Scientist: How does a small helical binder hold a surface where glutamates lie right beside greasy side chains? That is the problem on this PIN domain-containing protein from Cyanophyceae.

The target sequence is MIVFIDSGVLGLLTNPYKMDAAKDCEEWLYALLARGVYICSSQLCDYEIRRSLILISQNKPKSSSIQNLDELQEIISFLPIDWELLKEASTLWASARSQGIPTADNKSLDIDIIICSHWQKLKEEFPGRYIVIATTNVKHLSRFAEAKNWVDIQF

The starting minibinder is MTPEERFERKWQIILRAIRRYGGDNPEEIAEFRREFRELFDAGDIDPQTIQRMIAIALNALRRR

Predicted complex (target, then binder):
């Protein structure tokens, strides 16, 4: 089993106040790790969370959330953004647009499409493995990939 | 960063997972540290290797 975690799940994992969902998400991560589940994400997901964390921390001397994100890079494989990924994402984006998939925000569609392209590339690299995107909001992901809310993923 | 500093940074991540989710048996923790030292000395350690070390350690420590 391979679990790709999106920016929403990364946001929970970087929260230094481990209460409610953030605590549960960290326990969920380590439960999957203890079962030998391969856990990965994307450099795009790091970028998306990191820019928000930097913005939030502008008036503070230190940010525990950014430190937590940096530590996650030692535990989670952050898949690179390369030419092959972007070419596949471009094709998928054009397909989604020609199908008239409704979205008010092109940036949200771009991120979702690139994440789905990561999933398709993982499926090609690891045929026969169950590969799922763990997200806080399934939305458009399930049109192009296997995606579930992280609470619905157990091993 | 020196090789020893890189080793210690990665080991502390593994050790934190062990202590929070696996237990605190000092002999078993010392054995995992020696095993990780051998892996680290053999080459650079990627996140998949860190995930495997955590999985092995948590599975072994939870079997009591």
């Amino acid at each position: 089993m391979i679990v790709f975690i999106d920016s929403g799940v990364l946001g929970l994992l970087t929260n230094p106040y481990k209460m409610d969902a953030a605590k549960d998400c960290e326990e969920w991560l380590y439960a999957l790790l203890a079962r030998g589940v391969y856990i990965c994400s994307s450099q795009l997901c790091d970028y998306e969370i990191r820019r928000s964390l930097i913005l939030i921390s502008q008036n503070k001397p230190k940010s525990s959330s950014i430190q937590n994100l940096d530590e996650l890079q030692e535990i989670i494989s952050f898949l690179p953004i390369d030419w092959e990924l972007l070419k596949e994402a471009s094709t998928l984006w054009a397909s989604a647009r020609s199908q008239g998939i409704p979205t008010a925000d092109n940036k949200s569609l771009d991120i979702d499409i690139i994440i789905c392209s990561h999933w398709q590339k993982l499926k090609e690299e690891f045929p026969g493995r169950y590969i799922v995107i763990a997200t806080t909001n399934v939305k458009h992901l399930s049109r192009f990939a296997e995606a579930k809310n992280w609470v619905d993923i157990q091993f | 960063m020196t090789p020893e500093e890189r080793f210690e940074r990665k080991w502390q991540i593994i050790l934190r997972a062990i202590r929070r989710y696996g237990g605190d048996n000092p002999e078993e923790i010392a054995e995992f540290r020696r095993e990780f030292r051998e892996l680290f000395d053999a080459g650079d350690i990627d996140p998949q290797t860190i995930q495997r070390m955590i999985a092995i350690a948590l599975n072994a420590l939870r079997r009591r």

Colleague: The binder's first helix offers Arg9, Lys10, Arg16 and Arg20 to the target's Glu74, Glu71 and Glu26. Its third helix lies against the target's Leu33, Ala34, Tyr38 and Ile75. All structures and binding outcomes here are computed, with nothing measured.

Scientist: Could R16E with Q51E boost the binder's affinity?

Colleague: No, predicted binding falls sharply, and no reliable pose emerges. In the parent sequence, our best so far, Arg16 pairs with target Glu71, while Gln51 hydrogen-bonds to the backbone of target Ile39 and Ile75. New negative charge could upset either spot.

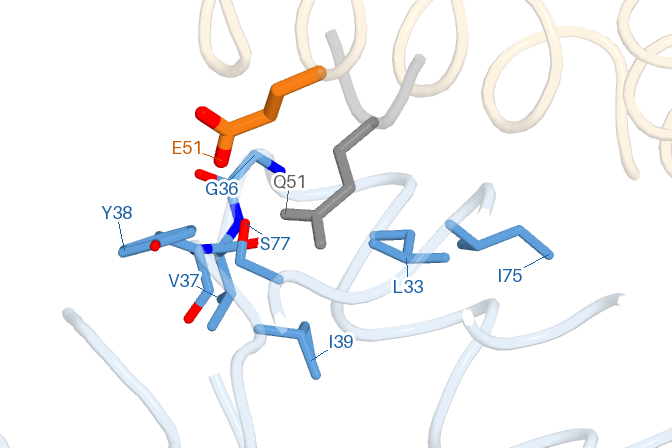
Q51E laid onto the earlier pose near target Leu33, Ile39 and Ile75, with the old side chain gray, the new orange and target residues blue. These views use one predicted model apiece and draw its polar contacts as dashes; the text goes by what most predictions agree on, which may be fewer bonds.

Scientist: After R20V and Y21W, does it bind more or less tightly?

Colleague: More tightly, the prediction says, so both carry forward. Binder Arg20 and Tyr21 give up polar bonds to target Glu26, but Val20 packs against target Tyr30, and Trp21 against Tyr30 and Ala31. Binder Arg16 switches from Glu71 to Glu26. The pair may help by covering nonpolar surface while that acid keeps a partner.

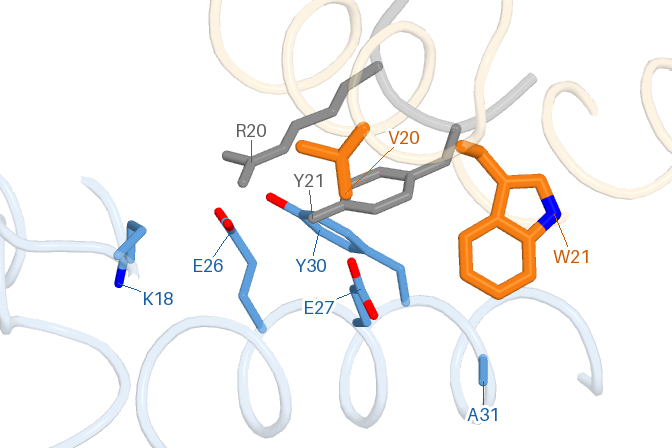
Y21W and R20V beside target Glu26, Tyr30 and Ala31.

Scientist: Could R9H with A17W cost it some grip?

Colleague: Yes, the modelled grip loosens greatly. His9 only grazes target Glu74, losing arginine's salt bridge. Trp17 reaches beyond alanine's contact with target Tyr30 to Leu29, Leu33 and Ile75, but binder Trp21 and Pro47 each lose a contact. Crowding or the lost charge could be responsible.

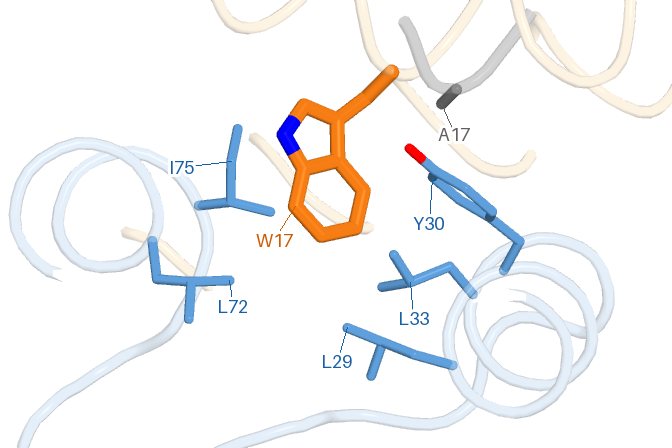
A17W among target Leu29, Tyr30, Leu33 and Ile75.

Scientist: Assess whether Q51E alone damages binding.

Colleague: It does, severely, in the prediction, leaving no dependable pose. Glutamine's amide can donate hydrogen bonds to the target backbone at Ile39 and Ile75. Glutamate has nearly the same shape but cannot donate, and would probably bury a charge beside target Leu33.

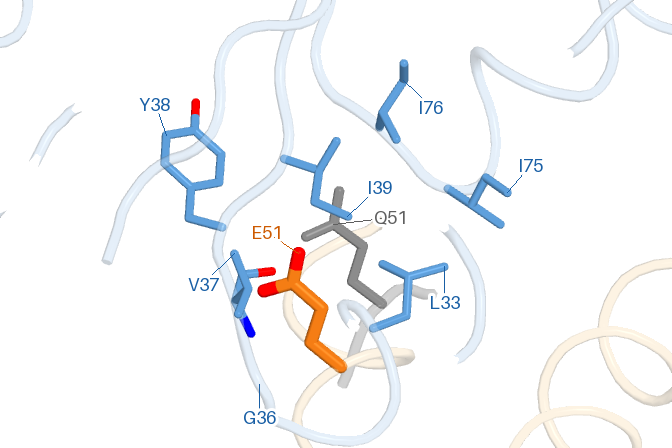
Q51E near target Leu33, Ile39 and Ile75.

Scientist: Could Q48I and I50L strengthen binding?

Colleague: No, it likely stays level, and the parent sequence stands. Ile48 rests on target Tyr38 as glutamine does. Leu50 keeps isoleucine's contact with target Ile75 and adds Glu74, without evident benefit.

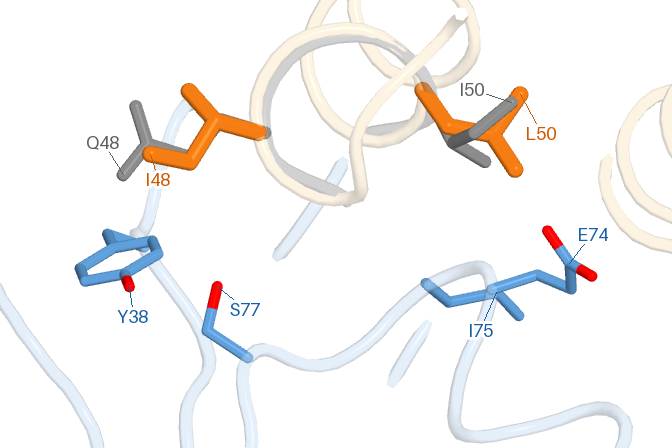
I50L and Q48I beside target Tyr38, Glu74 and Ile75.

Scientist: With R9E, I54T and A55E, is binding tighter or weaker?

Colleague: Far weaker, by prediction, with no trustworthy pose. Glu9 would put an acid where arginine pairs with target Glu74. Thr54 shrinks a side chain that packs against target Leu33, and Glu55 brings charge near Leu33 and Ala34, which alanine just brushes. Any of these could hurt.

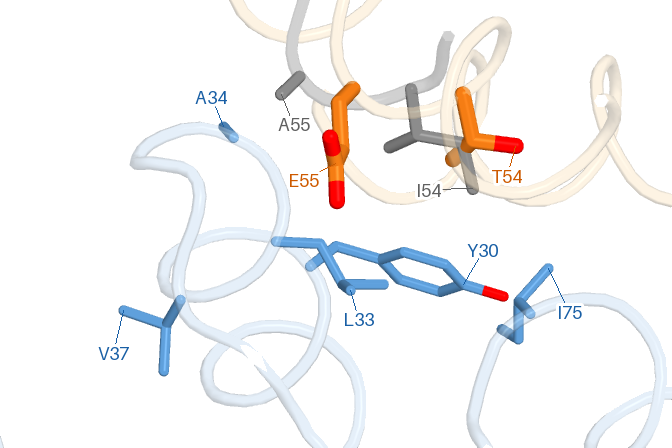
A55E and I54T near target Leu33 and Ala34.

Scientist: Could R9Y, Q51M and I54T loosen the hold?

Colleague: Yes, the computed loss is large. Tyr9 lies against target Glu71 and Glu74 without a salt bridge. Met51 spreads onto target Tyr38 and Ile76 but lacks glutamine's backbone hydrogen bonds, and Thr54 slips off target Leu33. Added packing apparently cannot repay these combined losses.

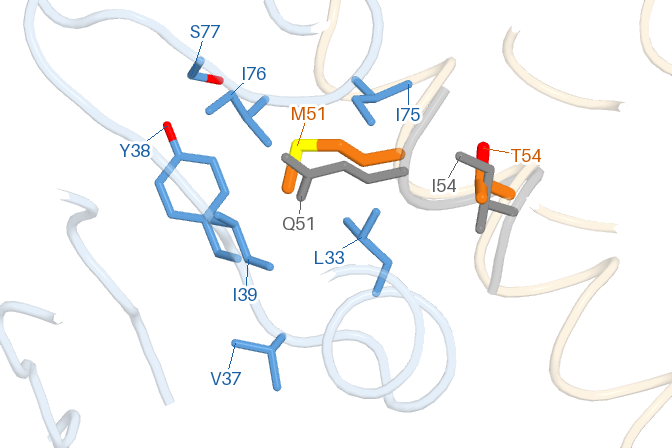
Q51M and I54T near target Leu33, Tyr38, Ile39 and Ile75.

Scientist: Does W21F harm binding?

Colleague: It does, and the predicted damage is heavy. Phe21 touches target Tyr30 and Ala31 just as tryptophan does, so the local contacts don't explain it. Farther off, binder Arg9 loses its salt bridge to target Glu74 and Arg16 swings from Glu26 to Glu71, perhaps because the helix sits differently.

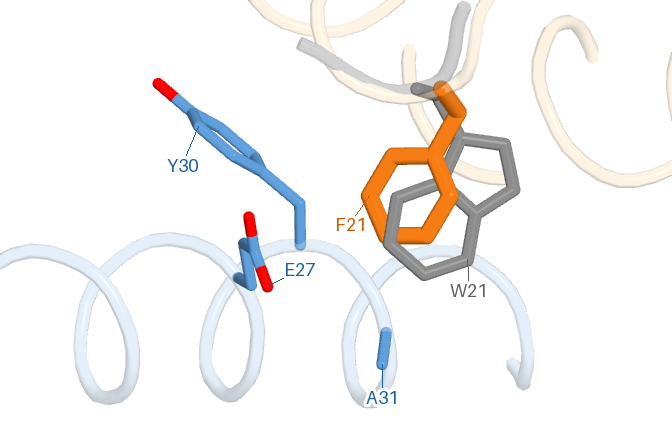
W21F beside target Glu27, Tyr30 and Ala31.

Scientist: Could W21M raise affinity?

Colleague: Yes, it likely does, and this variant becomes the parent sequence. Met21 keeps the contacts with target Tyr30 and Ala31 and adds Glu27, while binder Val20 now reaches target Glu26. A flexible chain may fit here more easily than a ring, though size alone cannot explain why tryptophan beats phenylalanine.

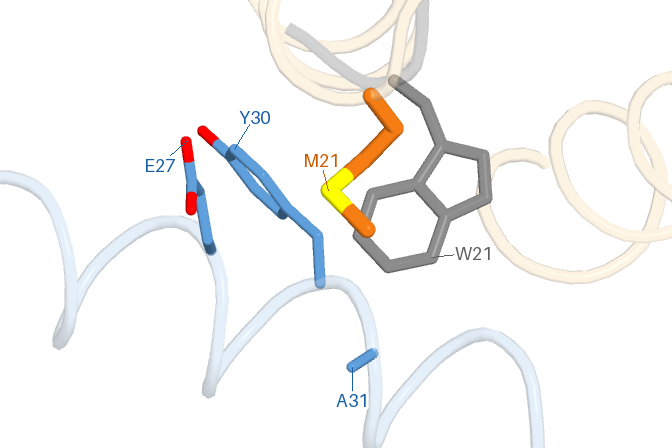
W21M beside target Glu27, Tyr30 and Ala31.

Scientist: After P47L and I54S, does it bind more or less strongly?

Colleague: Much less strongly, in the model. Leu47 trades proline's contact with target Glu74 for Ser77. Ser54 still meets target Leu33, but with far less nonpolar surface than isoleucine. Binder Ala17 also leaves target Tyr30, so the pair may unsettle both contacting helices.

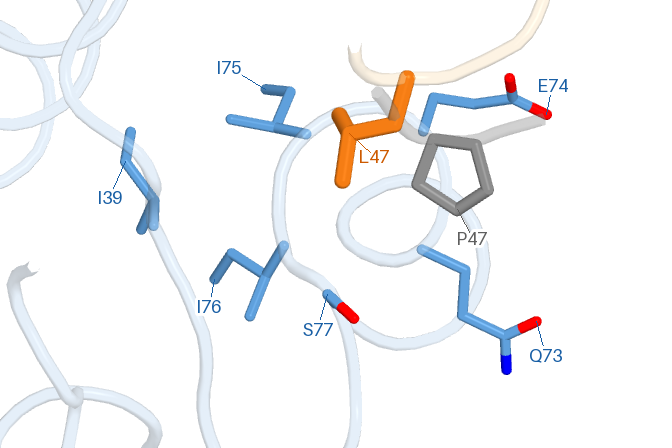
P47L near target Glu74, Ile75, Ile76 and Ser77.

Scientist: Could D44R weaken the grip?

Colleague: Yes, the grip is predicted to loosen. Neither aspartate nor arginine at this binder loop position has a lasting contact with the target, so contacts offer no explanation. An effect on the loop's shape is only a guess.

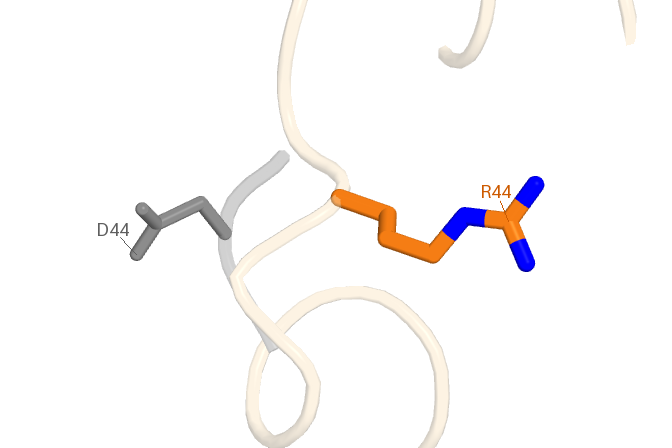
D44R, with no target residue close enough to be drawn.

Scientist: Assess whether I13V, T49D and M53F hurt binding.

Colleague: They don't; predicted binding improves, and all three are kept. Val13 touches target Glu71, Glu74 and Ile75, as isoleucine does. Binder positions 49 and 53 make no sustained target contact before or after. Binder Ile54 gains target Ile75, while Met21 loses Glu27. The helices may settle better, but no single change can take the credit.

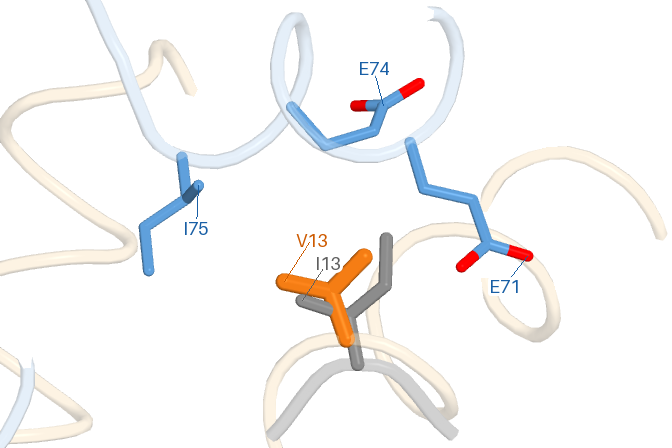
I13V against target Glu71, Glu74 and Ile75.

Scientist: Could Q51R improve affinity?

Colleague: No, it likely reduces it. Arg51 keeps the backbone hydrogen bond to target Ile75 and adds a bond to Ser77, but loses the one to Ile39. Binder Gln48 also leaves target Tyr38. Glutamine seems to have the right length and polarity to bridge both stretches of backbone.

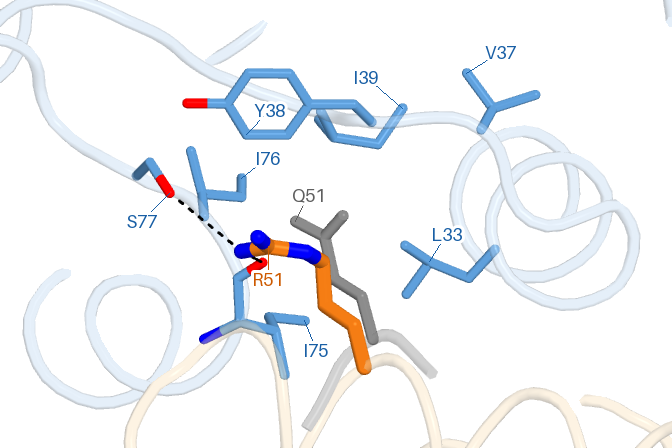
Q51R near target Tyr38, Ile39, Ile75 and Ser77.

Scientist: With Q12R, N59S and R62L, does binding rise or fall?

Colleague: It is predicted to fall steeply, with no credible pose. In the parent sequence, Gln12 has no stable target contact, Asn59 hydrogen-bonds to the backbone of target Ala34, and Arg62 sits near the similarly charged target Arg35. Serine may be too short for that bond, but the cause stays unresolved.

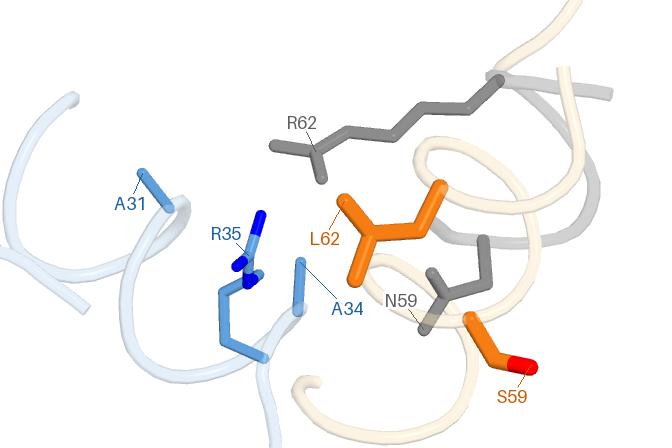
R62L and N59S laid onto the earlier pose near target Ala34 and Arg35.

Scientist: Could I50M and N59V cost any grip?

Colleague: No, the computed grip stays about the same, so neither is kept. Met50 adds target Glu74 to its Ile75 contact, while binder Ile54 loses Ile75. Val59 hardly reaches target Ala34. Asparagine's hydrogen bond therefore looks dispensable, at least alongside Met50, which weakens that explanation for the previous variant.

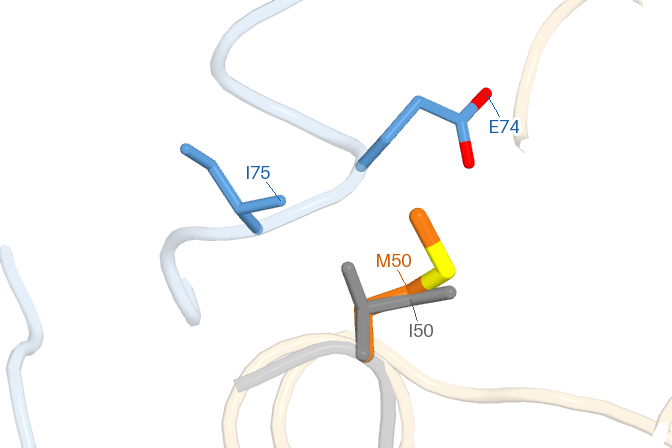
I50M beside target Glu74 and Ile75.

Scientist: Do P47Q and L58E damage binding?

Colleague: They do; predicted binding suffers badly, and no convincing pose remains. In the parent sequence, Pro47 nestles against the target from Glu74 to Ser77, and Leu58 covers target Tyr30 and Ala34. Both changes put polar groups where nonpolar ones pack, which plausibly costs hydration without a matching reward.

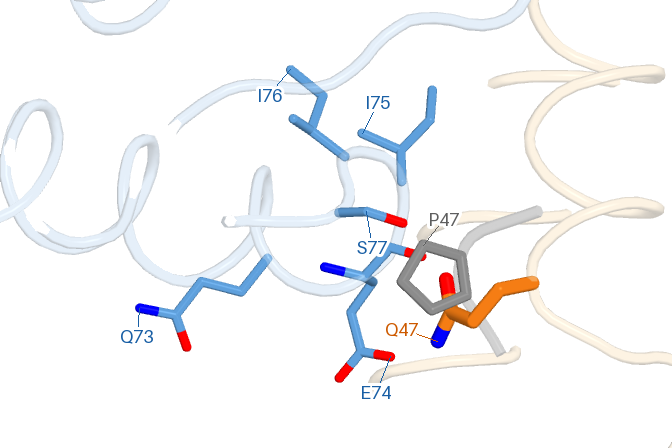
P47Q laid onto the earlier pose near target Glu74, Ile75, Ile76 and Ser77.

Scientist: Which design comes out best overall?

Colleague: The one carrying I13V, R20V, Y21M, T49D and M53F. It is predicted to bind far better than the start, with a confidently modelled interface.

Its sequence is MTPEERFERKWQVILRAIRVMGGDNPEEIAEFRREFRELFDAGDIDPQDIQRFIAIALNALRRR

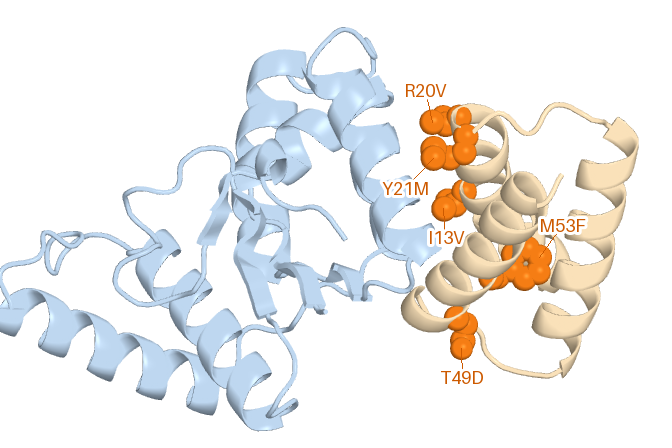
The final complex, with the target pale blue, the binder pale orange and side chains that differ from the start as orange spheres.

Scientist: So what does this target want from a binder?

Colleague: The predictions favor a nonpolar core with well-placed polar partners. The clearest preference is binder Gln51, bonding to the target backbone at Ile39 and Ile75; glutamate or arginine alone does worse there. On the first helix, they favor Arg9 and Lys10 facing target Glu74, and Arg16 facing Glu26. Binder Val13 packs against target Ile75, while small Ala17, Val20 and flexible Met21 cover Tyr30. On the third helix, Pro47, Ile54 and Leu58 supply nonpolar packing against target Ile75, Leu33 and Ala34, although the evidence for most of these comes from combined changes. Binder positions 48, 50 and 59 appear more tolerant.

The predictions argue against Phe21 and Arg44, and less directly against acids facing the target's glutamates or nonpolar patch, a bulky residue at 17, and small polar residues at 54. Touching more of the target is not enough when salt bridges and backbone hydrogen bonds are given up for it.